# Binder design against a bacterial helix-turn-helix domain-containing protein

The target is a helix-turn-helix domain-containing protein from bacteria.

Target sequence: MNLGDIGTYIRERRRVLGITLKDLAELSGIGINTLNKIELGQANPTFRILMELFDVLGLEMSLSPKRTDVMKGPES

Starting minibinder: MPRIILENVSEDEALRRLREILEAFEENPGVKSLRLEVELESGKRYIFDITREVVKVRSLTMRVTFPFELAKELLEKDENQ

Predicted starting complex, target first:
Amino acid sequence: MNLGDIGTYIRERRRVLGITLKDLAELSGIGINTLNKIELGQANPTFRILMELFDVLGLEMSLSPKRTDVMKGPES
Amino acid sequence: MPRIILENVSEDEALRRLREILEAFEENPGVKSLRLEVELESGKRYIFDITREVVKVRSLTMRVTFPFELAKELLEKDENQ
Repeated sequence: MNLGDIGTYIRERRRVLGITLKDLAELSGIGINTLNKIELGQANPTFRILMELFDVLGLEMSLSPKRTDVMKGPES
Repeated sequence: MPRIILENVSEDEALRRLREILEAFEENPGVKSLRLEVELESGKRYIFDITREVVKVRSLTMRVTFPFELAKELLEKDENQ
């Protein structure tokens, strides 16, 4: 699972636990707009934010390197 | 395997120490792996098992494995916050 896919996994886990996005915001201390963007894959969360979400949702996963390689972006 | 223990630290201190520990680990290739145990002021506890390939983190409720370079990148974003 790469970081770009984690938003879908977070949303699915949240739904399994039966909690709303508002509930997750209250439990995690993370703003509801930030959480929404994370679930949609539209944010680059910090380590602190990820750790809090992992704890609240009880996640077990292995992240892979970003799909971005040298050929995806401009060569430096 | 070397073991580092941080007790009763703030989240900010824990994140800073983790970043520093990963940097020191990179600079000492003779160390194959290490374990960092963290207890926050809140009472939350984390165990990080660090190798050249991955940083594995677990707590009472979660277990997540980061590629080493991804963990570094994410921690640098926190520091530049």

All structures and binding effects described here are computed, and none has been measured.

## 1. S59D/K77T

The binder changes S59D/K77T are expected to reduce affinity relative to the starting design, which remains the incumbent. S59, in a loop, hydrogen-bonds to target D55, whereas aspartate brings a like charge close to that residue. In the binder's second helix, threonine gives up the hydrogen bond from K77 to the backbone of target P45. Repulsion and the lost bonds may both contribute.

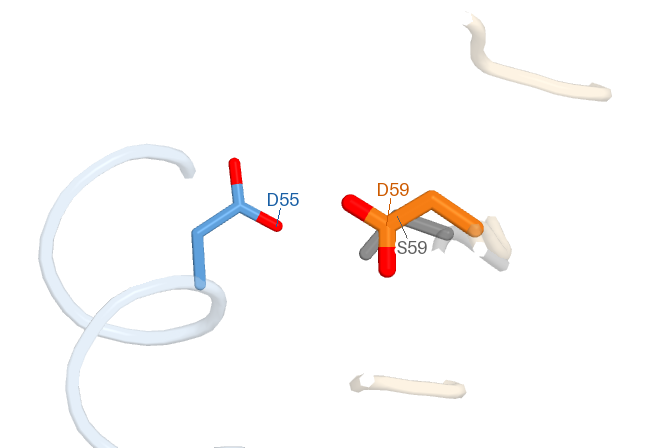
S59D beside target D55, with the old side chain gray, the new one orange and the target blue. These views use one predicted model apiece and draw its polar contacts as dashes; a bond that most other predictions lack is treated as absent in the text.

## 2. I47T

I47T scores about level with the incumbent and is not kept. Neither isoleucine nor threonine at this position in the binder's third strand makes steady contact with the target, which probably explains the indifference. A new hydrogen bond from binder T61 to target D55 brings no evident advantage.

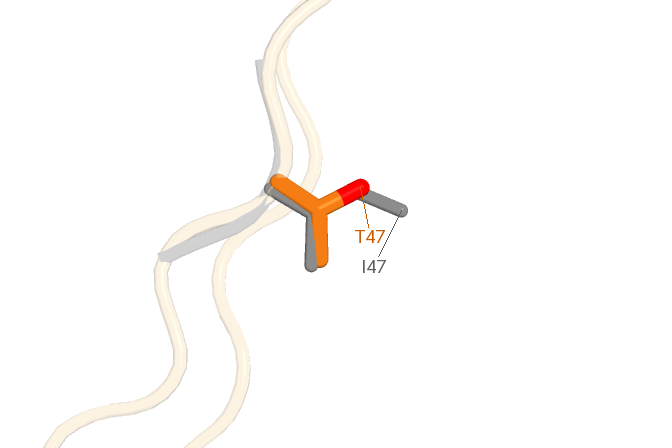
I47T, with no target residue near enough to be drawn.

## 3. F48Y/E73D

F48Y/E73D is computed to be strongly unfavorable and is discarded. In the incumbent, F48 of the third strand packs against target F47, and E73 of the second helix forms a salt bridge with target K66. The variant has no reliably predicted binding position. A hydroxyl in a nonpolar contact or a shorter reach toward the lysine could be responsible.

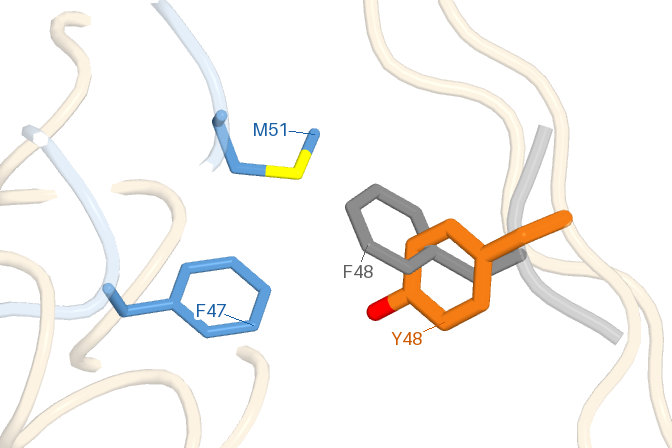
F48Y near target F47 and M51, with the variant superimposed on the earlier design's pose.

## 4. A71L

A71L is expected to enhance affinity, and this variant becomes the incumbent. Alanine at this site in the second helix has no steady target contact, but leucine reaches the ring of target F47. Binder F48 loses its own contact with that ring, so the result suggests that leucine covers it to better effect.

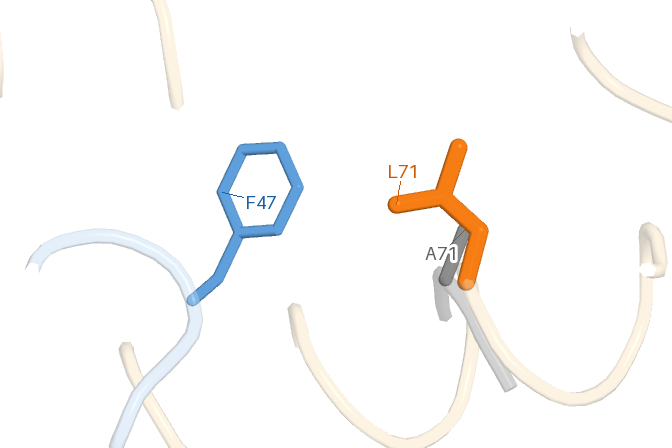
A71L beside target F47.

## 5. V54I/R63S

V54I/R63S scores far below the incumbent and is dropped. Position 54, in the fourth strand, has no steady target contact with either side chain. Position 63, in the fifth, keeps its backbone hydrogen bonds to target L59 and M61.

Further along, binder V64, F66 and P67 lose packing against target L63, F54 and S64, respectively, while other contacts form elsewhere. Serine favors strands less than arginine does and may loosen this segment, but the contacts offer no clear explanation.

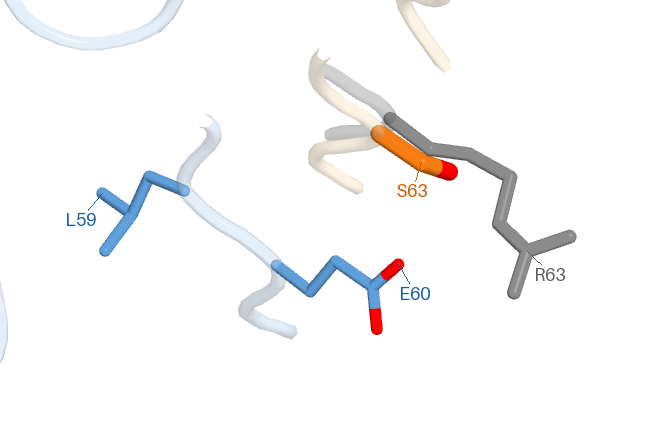
R63S alongside target L59 and E60.

## 6. L15W/E27K

With L15W/E27K, the design scores above the incumbent and replaces it. Both positions lie in the first helix. L15 packs against target F47 and R48, and the larger tryptophan extends to target M51 as well, while binder V57 loses that contact. Position 27 has no steady target contact before or after. Broader coverage by the indole ring is a plausible explanation, though an effect of the charge reversal cannot be excluded.

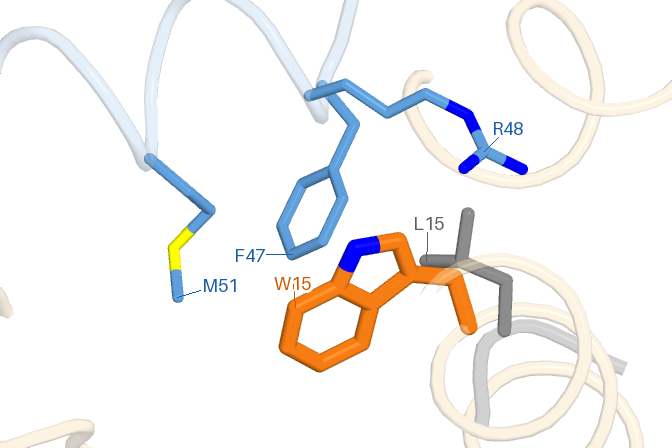
L15W with target F47, R48 and M51.

## 7. L71H

L71H is expected to reduce affinity sharply, so leucine stays. The incumbent's L71 rests on target F47, whereas the histidine variant cannot be placed on the target with confidence. Histidine's polar nitrogens need hydrogen-bond partners, which a phenyl ring supplies poorly. Together with A71L, this suggests that the site needs nonpolar character as well as reach.

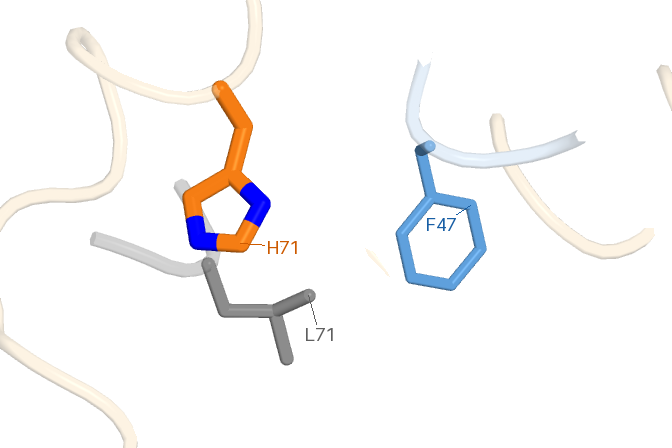
L71H near target F47, with the variant overlaid on the earlier design's pose.

## 8. P67W

P67W is computed to be roughly neutral and is not adopted. Proline, in the fifth strand, packs against target L63, S64 and P65. Tryptophan keeps the last two contacts and, having the amide hydrogen that proline lacks, forms a backbone hydrogen bond with target L63. Meanwhile, the salt bridge from binder E73 to target K66 disappears. These gains and losses may cancel.

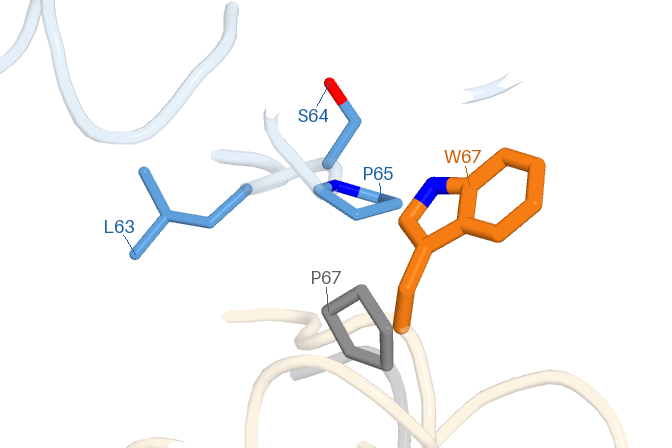
P67W beside target L63, S64 and P65.

## 9. W15N/M62F

The pair W15N/M62F is computed to be highly unfavorable, and the incumbent stands. Where W15 covers target F47, R48 and M51, the small, polar asparagine only grazes F47. In the loop, phenylalanine retains the contacts of M62 with target M51, F54, D55 and G58 and adds L59, but binder Y46 and S59 lose their hydrogen bonds to target D55. Both lost nonpolar coverage and disturbance around the aspartate could be costly.

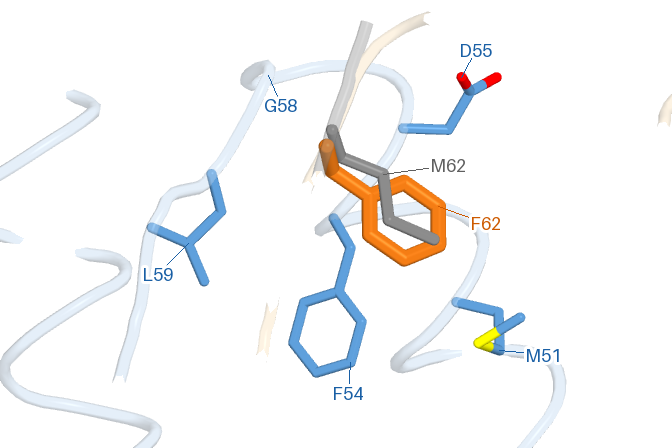
M62F among target M51, F54, D55, G58 and L59.

## 10. T65I/L75Y

T65I/L75Y scores well below the incumbent and is rejected. In the fifth strand, position 65 still pairs with the backbone of target M61 and L63 and packs against S62. In the second helix, position 75 still touches target F47.

Elsewhere along that helix, E73 loses its salt bridge, and D78 trades packing on target F47 and R48 for T46. The bulkier tyrosine may displace the helix, although the changed residues' own contacts do not explain the result.

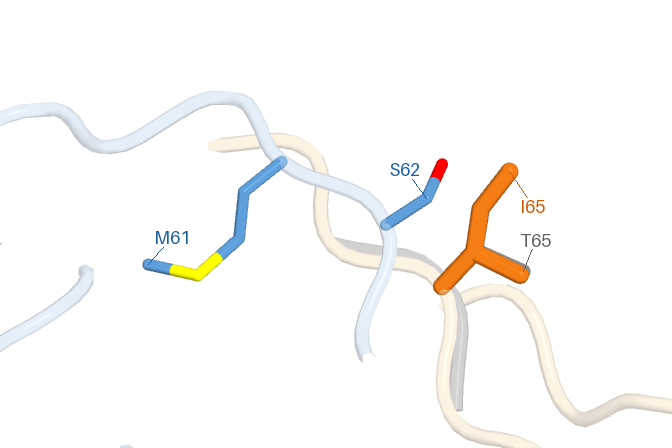
T65I next to target M61 and S62.

## 11. K77A/D78Q

K77A/D78Q is computed to be favorable and is carried forward. In the incumbent, K77 no longer contacts the target steadily, and alanine does not either. D78, late in the second helix, packs against target F47 and R48 and forms a salt bridge with the arginine.

Glutamine instead hydrogen-bonds to the backbone of both residues. A neutral amide may suit this spot because it costs less to strip of water than a carboxylate does, but the two changes are not tested separately.

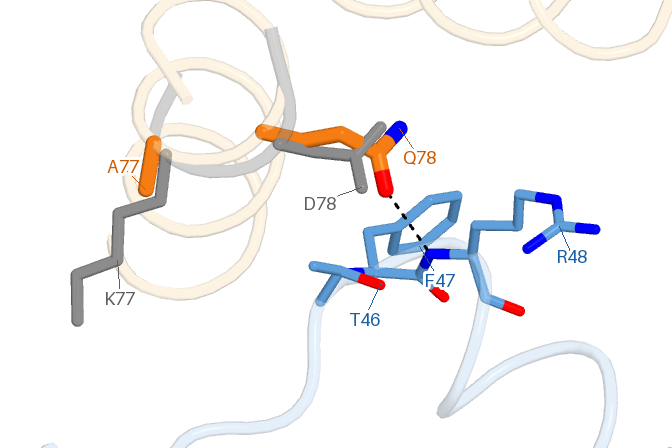
D78Q and K77A near target T46, F47 and R48.

## 12. L70V/E73K

Affinity is expected to fall with L70V/E73K, and neither change is retained. L70, in the second helix, packs against target L63, a contact the shorter valine does not hold. Lysine at 73 has the same charge as target K66 and cannot preserve the salt bridge. Binder V64 also loses contact with target L63, so thinner packing there may add to the electrostatic loss.

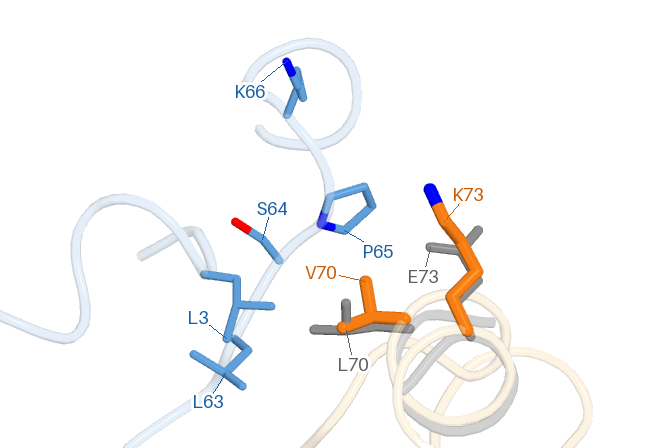
L70V and E73K with target L3, L63, S64, P65 and K66.

## 13. L70A

On its own, L70A scores far below the incumbent, which keeps its leucine. Alanine gives up the packing against target L63 and makes only a glancing contact with target L3. New contacts from binder T61 and L74 do not compensate. Like the preceding variant, this one suggests that position 70 needs a nonpolar side chain long enough to reach target L63.

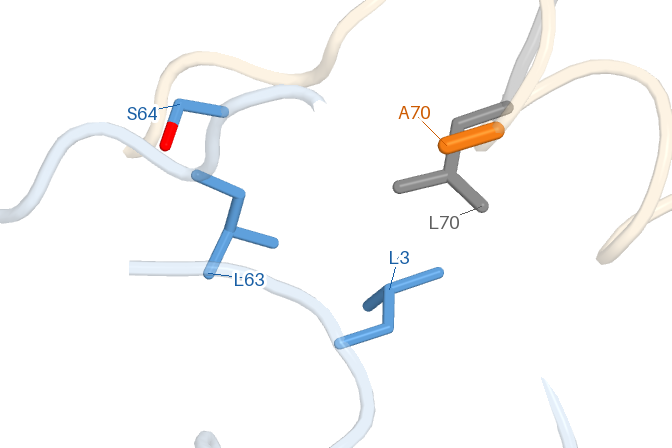
L70A near target L3, L63 and S64.

## 14. R63K/P67G

R63K/P67G is computed to be unfavorable and is set aside. Lysine reproduces the arginine's contacts, pairing with the backbone of target L59 and M61 and packing against E60. Glycine gains a backbone hydrogen bond to target L63 but forfeits proline's packing against L63, S64 and P65. Tryptophan makes the same bond while keeping most of that packing, so glycine's missing side chain and greater flexibility are plausible liabilities.

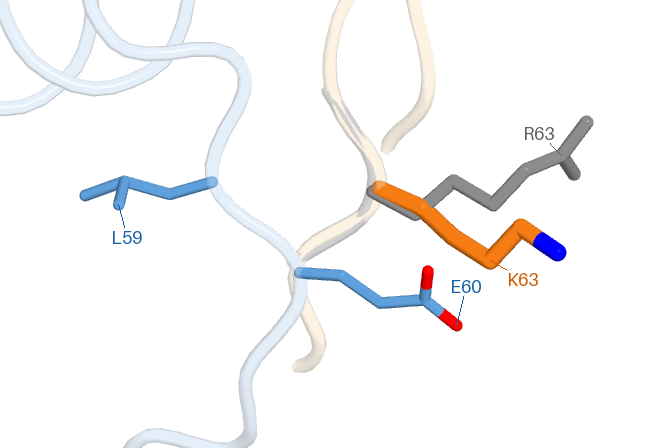
R63K alongside target L59 and E60.

## 15. F66V/E73D

F66V/E73D is expected to reduce affinity, leaving the incumbent in place. F66, in the fifth strand, spans target F47, F54 and L63, whereas valine just brushes M61 and L63. Binder V64 and L70 also lose contact with target L63, and the shorter aspartate at 73 makes no steady salt bridge. A hollowed nonpolar center is a likely cost. Because this variant still has a modelled pose, E73D alone may not explain the result for F48Y/E73D.

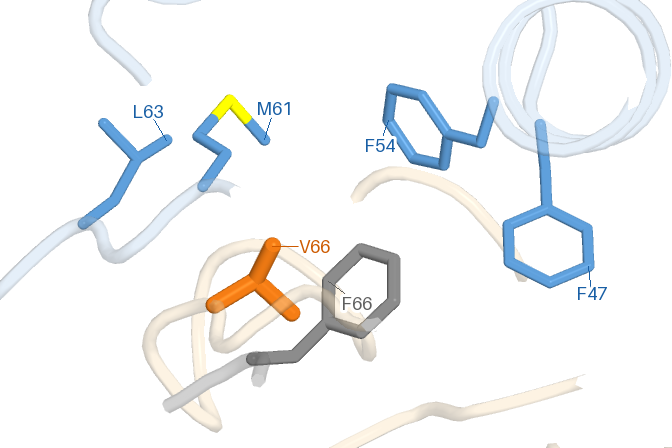
F66V with target F47, F54, M61 and L63.

## 16. V57M/T65M

V57M/T65M scores below the incumbent and is not kept. In the fourth strand, methionine turns the marginal contact of V57 with target M51 into full packing, while position 65 retains its contacts. However, binder F66 leaves target F47, and binder V64 and L70 leave target L63. F66 and L70 now touch target I6 and M1, respectively, a rearrangement that may outweigh the local gain.

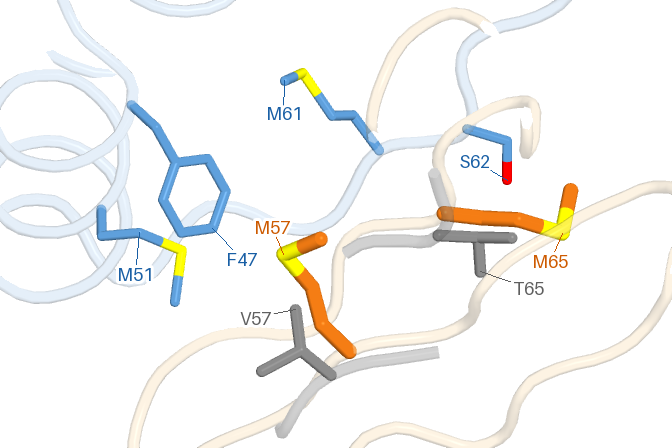
T65M and V57M with target F47, M51, M61 and S62.

## The resulting design

The best design combines L15W/E27K/A71L/K77A/D78Q. It scores far above the starting design, and its interface is predicted with confidence.

Final sequence: MPRIILENVSEDEAWRRLREILEAFEKNPGVKSLRLEVELESGKRYIFDITREVVKVRSLTMRVTFPFELLKELLEAQENQ

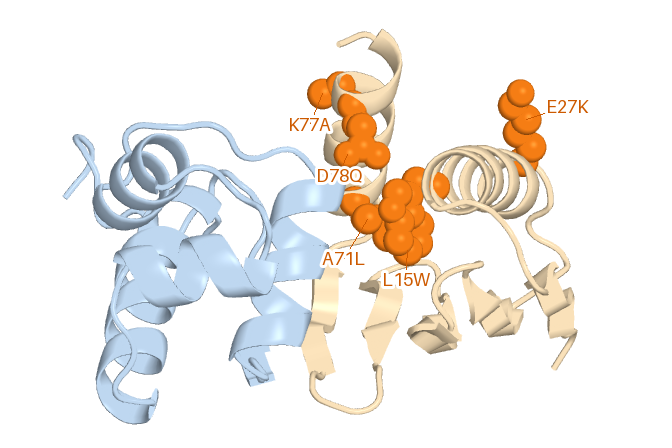
The final complex, with the target pale blue, the binder pale orange and the side chains that differ from the start as orange spheres.

## What this target wants from a binder

The predictions favor generous nonpolar coverage of target F47, M51, F54 and L63. Binder W15, F66, L71 and L75 surround F47, while W15, Y46 and M62 cover M51, and V64 and F66 bridge F54 and L63. The clearest evidence, from single changes, supports leucine at binder positions 70 and 71. Paired changes also point toward large aromatic residues at 15 and 66.

The favored designs pair binder residues 63 and 65 with the target backbone at L59, M61 and L63, with proline or tryptophan packing at binder position 67. Around the edge, the best design offers neutral hydrogen-bond partners to target D55 through Y46 and S59, and to the backbone of target F47 and R48 through Q78. Binder E11, K44 and E73 meet the opposite charges of target R48, E52 and K66.

The predictions argue against shrinking the central nonpolar side chains, putting polar groups against target F47, or placing like charges beside target D55 or K66, although much of this evidence comes from paired changes. Added bulk appears most useful where it reaches nonpolar target surface without displacing the packing around target L63.